# A helical minibinder against an HMA domain

The starting design is a 94-residue helical minibinder that lays its fourth helix across the target, an HMA domain-containing protein from Bacillota. All structures and outcomes here are computed predictions, with no experiment behind them.

Target sequence: MEKTVTINGMKCDGCVNIVKENFEKISGVQSASVDLEKKSASVTSDREISNDELQNSLSETKFTVA

Starting design: SEKMLVDEVMKYVADKLKKAKDPKALEDKLEEQATKKILKNVTSLKSLKIVRRLLAKQVKKYPNLPKIVRDTIFLVIDTVIEEVDKRIEELENN

A model of the two together, with the target as the first chain:
Amino acid sequence: MEKTVTINGMKCDGCVNIVKENFEKISGVQSASVDLEKKSASVTSDREISNDELQNSLSETKFTVA
Amino acid sequence: SEKMLVDEVMKYVADKLKKAKDPKALEDKLEEQATKKILKNVTSLKSLKIVRRLLAKQVKKYPNLPKIVRDTIFLVIDTVIEEVDKRIEELENN
């Protein structure tokens, strides 16, 4: 399964890896790809992943999932 | 110079985070201090754009730090860039 979401608040390349690492820690997530220029992330998973789960994984950041 | 200012600000931020028992607890304070220092000393549109580019390059300087320290430095940089971008937008629209 593949899901694409918008990530608001990211301004630097260092934070791309923060988002990727946090999404990849979610149970059922196989990989994440983050694009700073498009402000988007694509998540590949073996189950459906909700926006709330993605947002909760970023709770230590100022970034928001839409 | 813009470079000297950015280097000074980022050295202060990195030094504080490297020495902190809880680096994450200092994030908001350091963001405020760094933003204040930069925006008090850089007022022209040209200089703000230079500072913005210099801040974006800072992420390349911290490859061998503990994850929590490095991530917190990057979150500080990200917030300072956001505030610089807001100031640039204000000047371009007025």
């Amino acid at each position: 399964m593949e899901k694409t979401v918008t990530i608001n608040g990211m301004k630097c390349d260092g934070c791309v890896n923060i988002v990727k690492e946090n999404f990849e820690k979610i149970s059922g997530v196989q990989s994440a790809s983050v694009d700073l220029e498009k402000k988007s992330a694509s998540v590949t998973s073996d189950r459906e992943i909700s926006n709330d789960e993605l947002q909760n994984s970023l709770s230590e950041t100022k970034f928001t999932v839409a | 110079s813009e470079k000297m200012l950015v280097d000074e600000v980022m050295k202060y931020v990195a030094d504080k985070l490297k020495k902190a028992k809880d680096p994450k607890a200092l994030e908001d304070k350091l963001e405020e201090q760094a933003t204040k220092k930069i925006l008090k000393n850089v007022t022209s549109l040209k200089s703000l754009k230079i500072v913005r580019r210099l801040l974006a390059k800072q992420v390349k300087k911290y490859p061998n730090l503990p994850k929590i320290v490095r991530d917190t430095i990057f979150l500080v940089i990200d917030t300072v860039i956001e505030e610089v971008d807001k100031r640039i937008e204000e000047l371009e629209n007025n």

On binder helix 4, Asp78 hydrogen-bonds to the backbone of target Lys11 and Cys12. Binder Phe74 rests on target Gly14, and Leu75 on target Ile18, Thr61 and Phe63. Around them, binder Lys67, Glu82 and Asp85 form salt bridges with target Glu21, Lys62 and Lys11, respectively.

Each round makes substitutions in the binder and is compared with the parent sequence, the best design so far.

## Helix 4 and its neighbours on helix 2

Round 1. What does p.Arg70Ala + p.Leu75Met + p.Asp85Asn do?

Result: Computed binding goes down. Met75 keeps leucine's partners and adds target Lys62, but neutral Asn85 gives up the salt bridge to target Lys11, and Ala70 loses a faint contact with target Glu21. The lost charge pair is a plausible cost, though it is not tested alone.

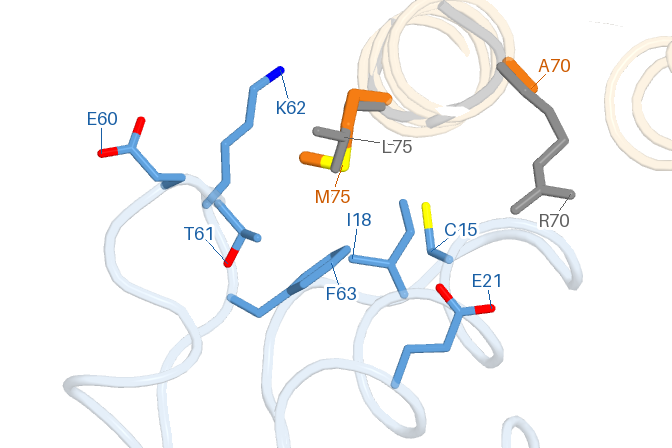
Binder p.Leu75Met and p.Arg70Ala near target Ile18, Glu21, Thr61 and Phe63, with old side chains gray, new ones orange and target residues blue. The close-ups each come from a single predicted structure, whose polar contacts are dashed; the discussion ignores those that don't recur across predictions.

Round 2. How does p.Glu27Met + p.Phe74Asn fare?

Result: It is disfavored by the calculation. Asn74 still lies on target Gly14, while Met27 loses a marginal contact with target Glu60. Glycine leaves an exposed patch of backbone, which a small polar amide probably covers less well than a ring.

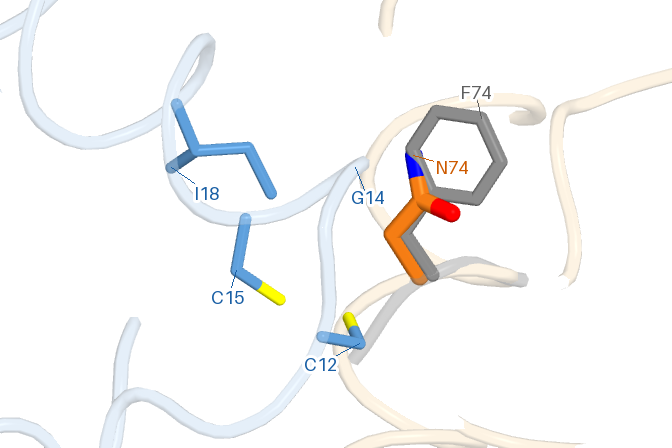
Binder p.Phe74Asn beside target Gly14 and Ile18.

Round 3. What follows from p.Glu27Lys + p.Asp78Glu + p.Thr79Val?

Result: The modelled interaction gets weaker. The longer Glu78 keeps the backbone hydrogen bonds to target Lys11 and Cys12 but loses aspartate's contacts with target Lys62. Val79 lacks the hydroxyl that bonded to that same lysine, and Lys27 finds no steady partner.

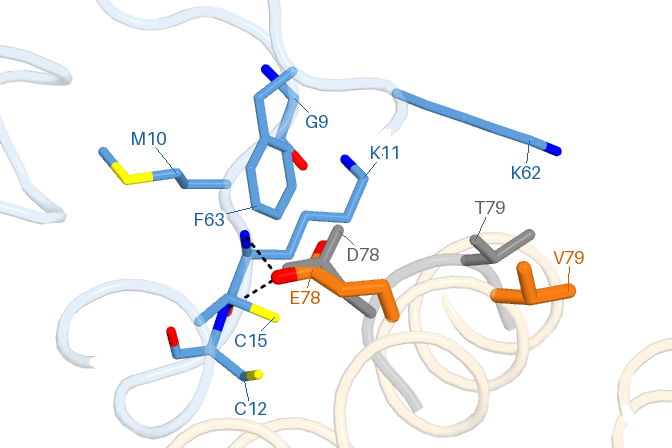
Binder p.Asp78Glu and p.Thr79Val near target Lys11, Cys12 and Lys62.

Round 4. What is the effect of p.Lys24Leu + p.Phe74Ile + p.Leu75Thr?

Result: The design is expected to be a much weaker binder, and the model cannot place it reliably. In the parent sequence, these positions hydrogen-bond to the backbone of target Glu60 and cover target Gly14 and Ile18. Smaller, beta-branched residues at 74 and 75 may fit poorly and strain the helix, but there is no dependable structure to check.

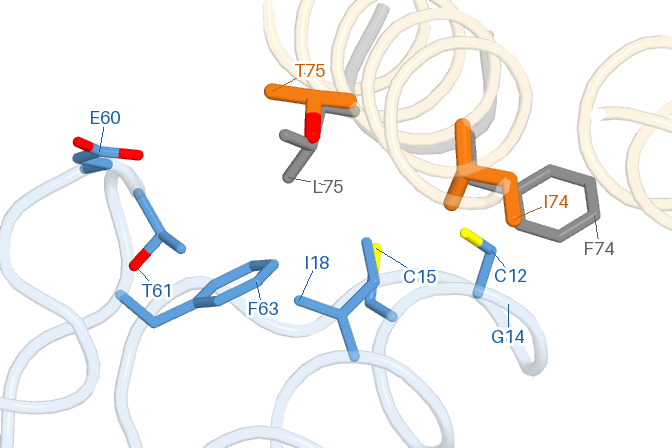
Binder p.Phe74Ile and p.Leu75Thr with target Gly14, Ile18, Thr61 and Phe63.

## The centre of the interface

Round 5. Where does p.Lys11Ala + p.Asp71Asn + p.Asp78Asn lead?

Result: Computed binding goes up sharply, and this becomes the parent sequence. Asn78 gives up the salt bridge to target Lys62 but keeps the backbone hydrogen bonds and adds one to target Gly9. An amide can donate as well as accept, and costs less to bury than a carboxylate, which may suit this loop.

Asn71 stays on target Ile18 without placing a negative charge near target Glu21, although binder Lys67 loses its bridge to that glutamate. Binder position 11 has no steady target contact before or after. The gain belongs to the three substitutions together.

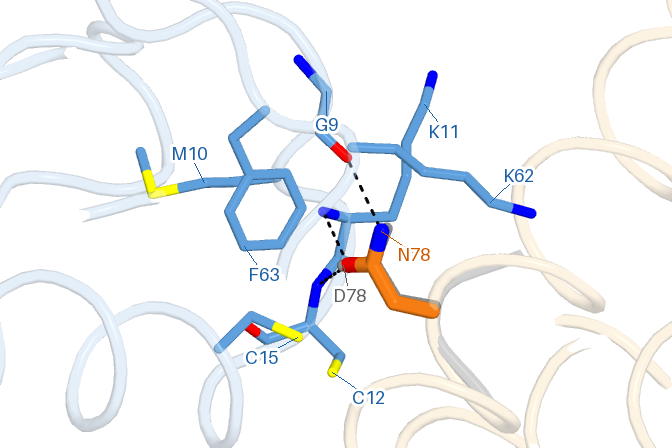
Binder p.Asp78Asn among target Gly9, Met10, Lys11 and Cys12.

Round 6. What happens with p.Lys57Ala + p.Phe74Trp?

Result: The pair is predicted to improve binding and is carried forward. Trp74 extends beyond target Gly14 to Asn17 and Ile18, and binder Arg70 now forms a salt bridge with target Glu21. Position 57 on helix 3 has no steady target contact, so the broader ring is the likelier explanation.

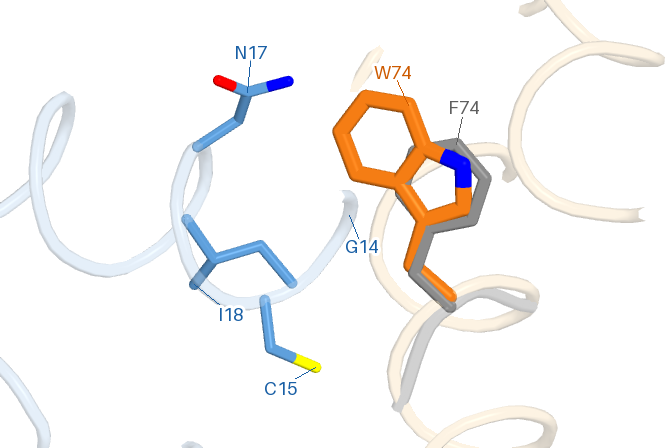
Binder p.Phe74Trp over target Gly14, Asn17 and Ile18.

## The rim and the scaffold behind it

Round 7. Does p.Glu27Gln + p.Glu83Gln change anything?

Result: Computed binding is essentially unchanged, so the parent sequence stays. Glu27 only grazed target Glu60, and neither glutamine engages the target. These charges appear to matter little.

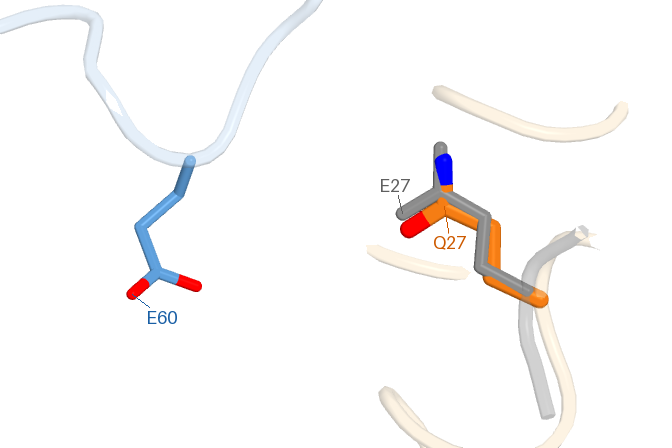
Binder p.Glu27Gln near target Glu60.

Round 8. How is p.Arg52Lys + p.Ile81Phe judged?

Result: It is strongly disfavored by the calculation. Lys52 loses a slight touch on target Lys11, while Phe81 reaches target Cys12 as well as Lys11. Meanwhile binder Asn78 stops packing against target Met10 and Cys12, and Val59 also leaves Cys12. The rigid ring may be crowding the loop away from its other partners.

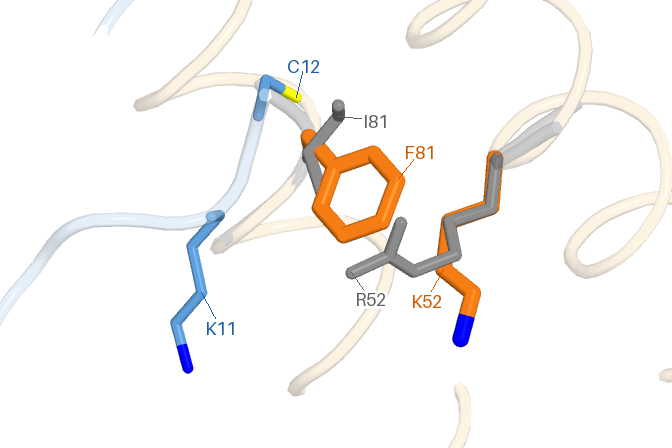
Binder p.Ile81Phe and p.Arg52Lys beside target Lys11 and Cys12.

Round 9. What comes of p.Lys67Arg + p.Asn71Leu?

Result: The pair is predicted to impair binding. Arg67 gains a salt bridge to target Glu21 and a hydrogen bond to target Asn22, but it sits near the positive target Lys25, and binder Arg70 loses its own bridge to Glu21. Leu71 touches target Ile18, as asparagine did. The new bridge seems only to replace an existing one.

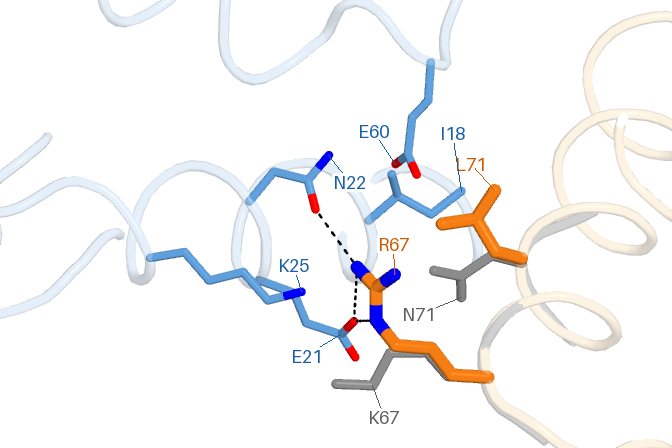
Binder p.Lys67Arg and p.Asn71Leu facing target Ile18, Glu21, Asn22 and Lys25.

Round 10. What does p.Lys18Met + p.Pro63Ala do?

Result: The modelled interaction gets stronger, making this the new parent sequence. Neither binder position, on helix 1 and in a loop, touches the target steadily before or after, and binder Val59 even loses contact with target Gly14. The contacts do not explain the gain; an effect on the binder's own fold is possible.

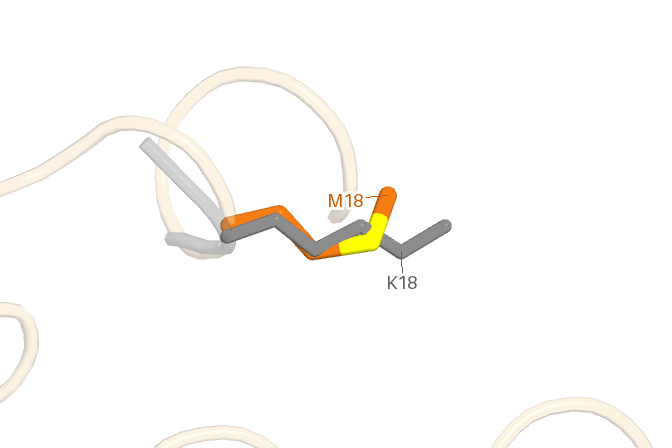
Binder p.Lys18Met, with no target residue close enough to be drawn.

## Around target Lys62 and the flanking charges

Round 11. How does p.Asp28Phe + p.Asp85Tyr compare?

Result: Computed binding falls. In the parent sequence, Asp28 pairs with target Lys62 and Asp85 with target Lys11. Both salt bridges disappear: Phe28 has no steady partner, and Tyr85 only brushes its lysine. Aromatic bulk seems a poor exchange for complementary charge here.

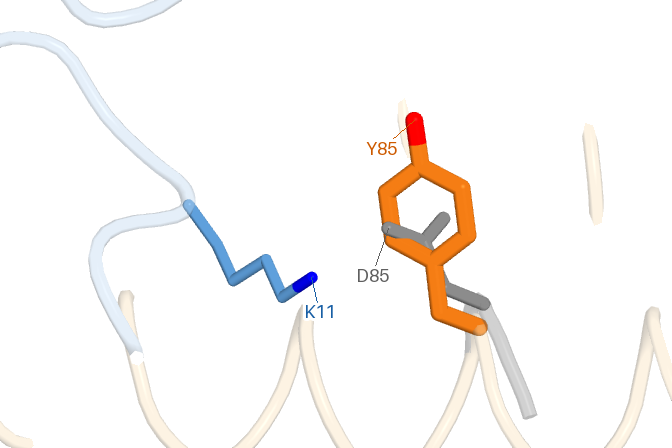
Binder p.Asp85Tyr next to target Lys11.

Round 12. What is the outcome of p.Lys24Arg + p.Glu31Gln + p.Arg70Met?

Result: The design is expected to be a weaker binder. Arg24 trades lysine's backbone hydrogen bond with target Glu60 for a salt bridge. Gln31 loses the bridge to target Lys62, and Met70 the bridge to target Glu21, which binder Lys67 takes over. Binder Trp74 also slips off target Asn17. The cost cannot be pinned on any single change.

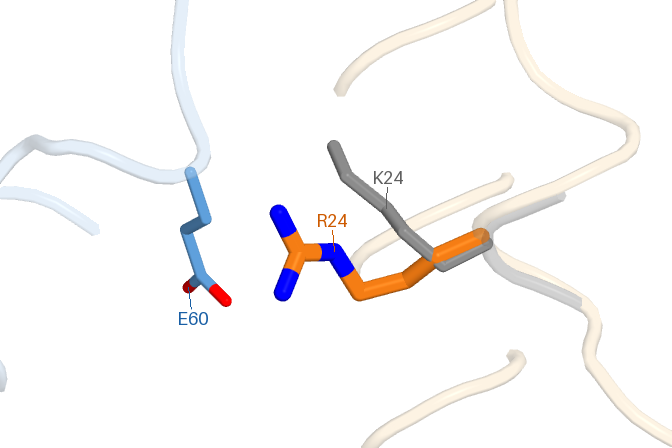
Binder p.Lys24Arg beside target Glu60.

Round 13. What about p.Asp28Trp + p.Leu75Tyr?

Result: The modelled interaction weakens. Tyr75 meets the same target residues as leucine, Ile18, Thr61 and Phe63, so its extra size adds no partner. Trp28 loses the salt bridge to target Lys62, and so does binder Glu31, leaving that lysine without either acid.

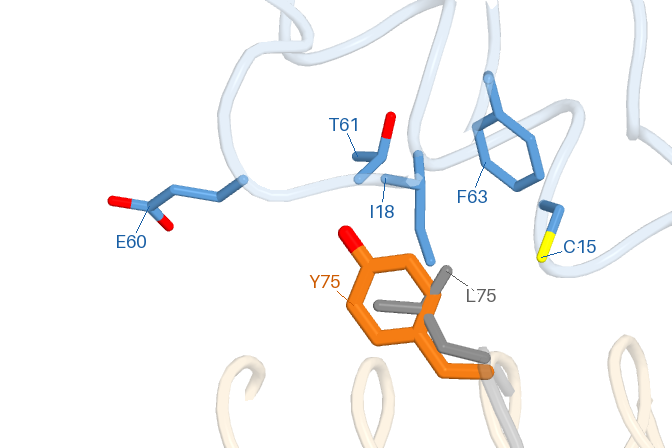
Binder p.Leu75Tyr against target Ile18, Thr61 and Phe63.

Round 14. How does p.Glu31Ser + p.Lys67Leu fare?

Result: The calculation shows no clear preference, and the parent sequence is kept. Ser31 drops the bridge to target Lys62, while Leu67 removes a positive charge near target Lys25 and makes only light contact. The effects may cancel, or both may be small.

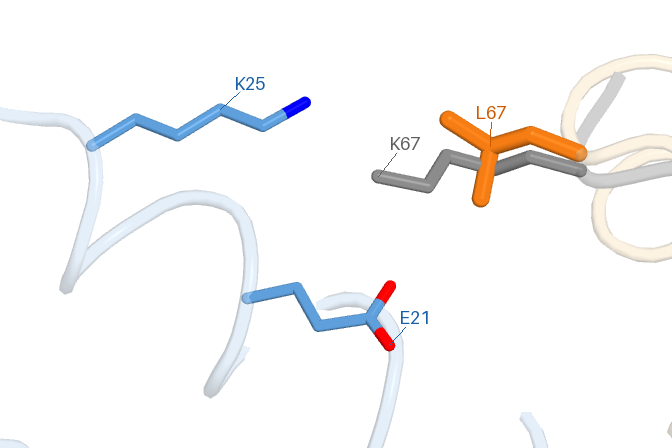
Binder p.Lys67Leu near target Glu21 and Lys25.

## Along the target's cysteine loop

Round 15. What follows from p.Asn78His + p.Asp85Val?

Result: This is predicted to impair binding severely, and no trustworthy arrangement of the complex emerges. Asn78 had hydrogen-bonded to the backbone of target Gly9, Lys11 and Cys12, and Asp85 had paired with that lysine. Other designs lacking Asp85 still dock, which suggests that the bulkier histidine is the main problem.

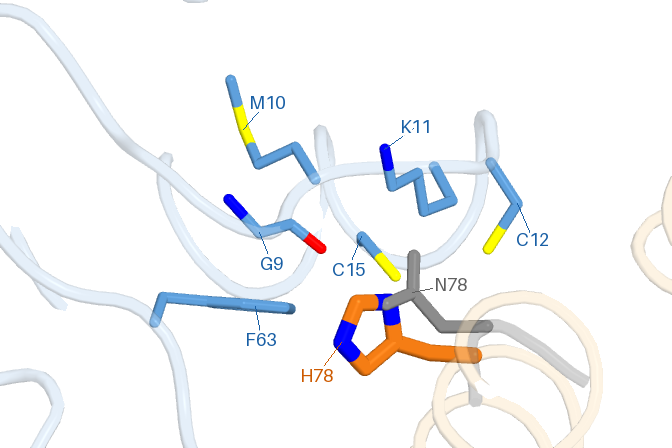
Binder p.Asn78His with target Gly9, Lys11, Cys12 and Phe63.

Round 16. What is the effect of p.Glu31Asn + p.Ile81Met?

Result: Computed binding holds about level, and the pair is not adopted. Asn31 loses the bridge to target Lys62, again at no evident net cost. Met81 adds target Cys12 to its contact with Lys11, as phenylalanine did, but its flexible chain may fit without displacing its neighbours.

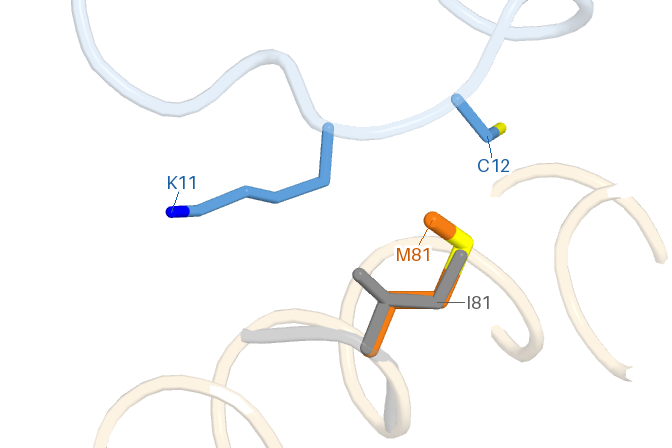
Binder p.Ile81Met beside target Lys11 and Cys12.

Round 17. What happens with p.Arg53Ser + p.Glu82Asp?

Result: The modelled interaction stays much the same, as does the parent sequence. Position 53 has no steady target contact either way. Asp82 remains against target Lys11 and adds a salt bridge, perhaps redundant because binder Asp85 already pairs with that lysine.

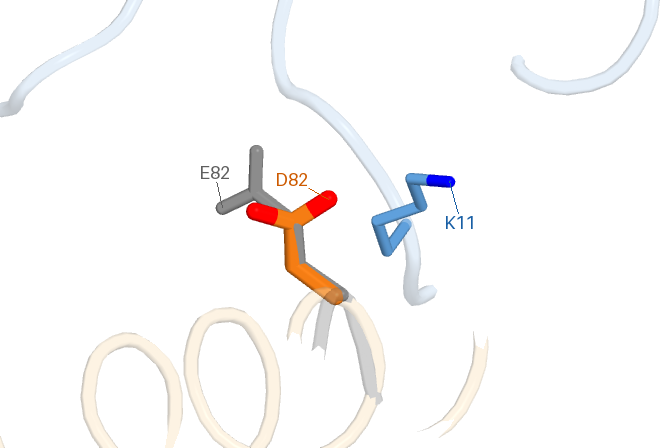
Binder p.Glu82Asp next to target Lys11.

## What this target wants

The best design comes from round 10 and carries p.Lys11Ala + p.Lys18Met + p.Lys57Ala + p.Pro63Ala + p.Asp71Asn + p.Phe74Trp + p.Asp78Asn. It is expected to be a much stronger binder than the start, and its interface is modelled with confidence.

Best design: SEKMLVDEVMAYVADKLMKAKDPKALEDKLEEQATKKILKNVTSLKSLKIVRRLLAAQVKKYANLPKIVRNTIWLVINTVIEEVDKRIEELENN

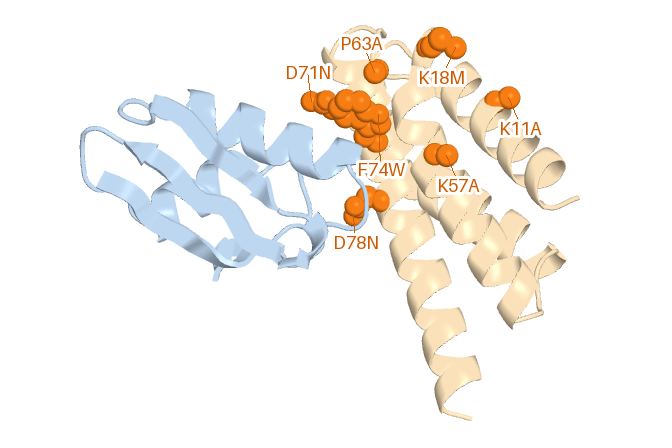
The whole final complex, with the target pale blue, the binder pale orange and side chains that differ from the start as orange spheres.

The predictions favor an interface carried by binder helix 4, though every round changes several residues, so individual preferences are inferences. Position 78 suits a compact, neutral amide that bonds to the backbone of target Gly9, Lys11 and Cys12. Position 74 suits a broad aromatic ring over target Gly14, Asn17 and Ile18. Beside it, the calculation favors designs with leucine at 75, against target Ile18, Thr61 and Phe63, and asparagine at 71, uncharged near target Glu21.

At the edges, the favored design has Asp85 for target Lys11, Asp28 for target Lys62, Arg70 for target Glu21 and Lys24 for the backbone of target Glu60. Binder positions 31, 53, 82 and 83 appear more tolerant, and position 81 accepts isoleucine or methionine.

The predictions argue against larger side chains at 78, smaller ones at 74, phenylalanine at 81, and replacing the acids at 28 and 85 with uncharged residues. They also show little reward for extra salt bridges to target charges that already have a partner.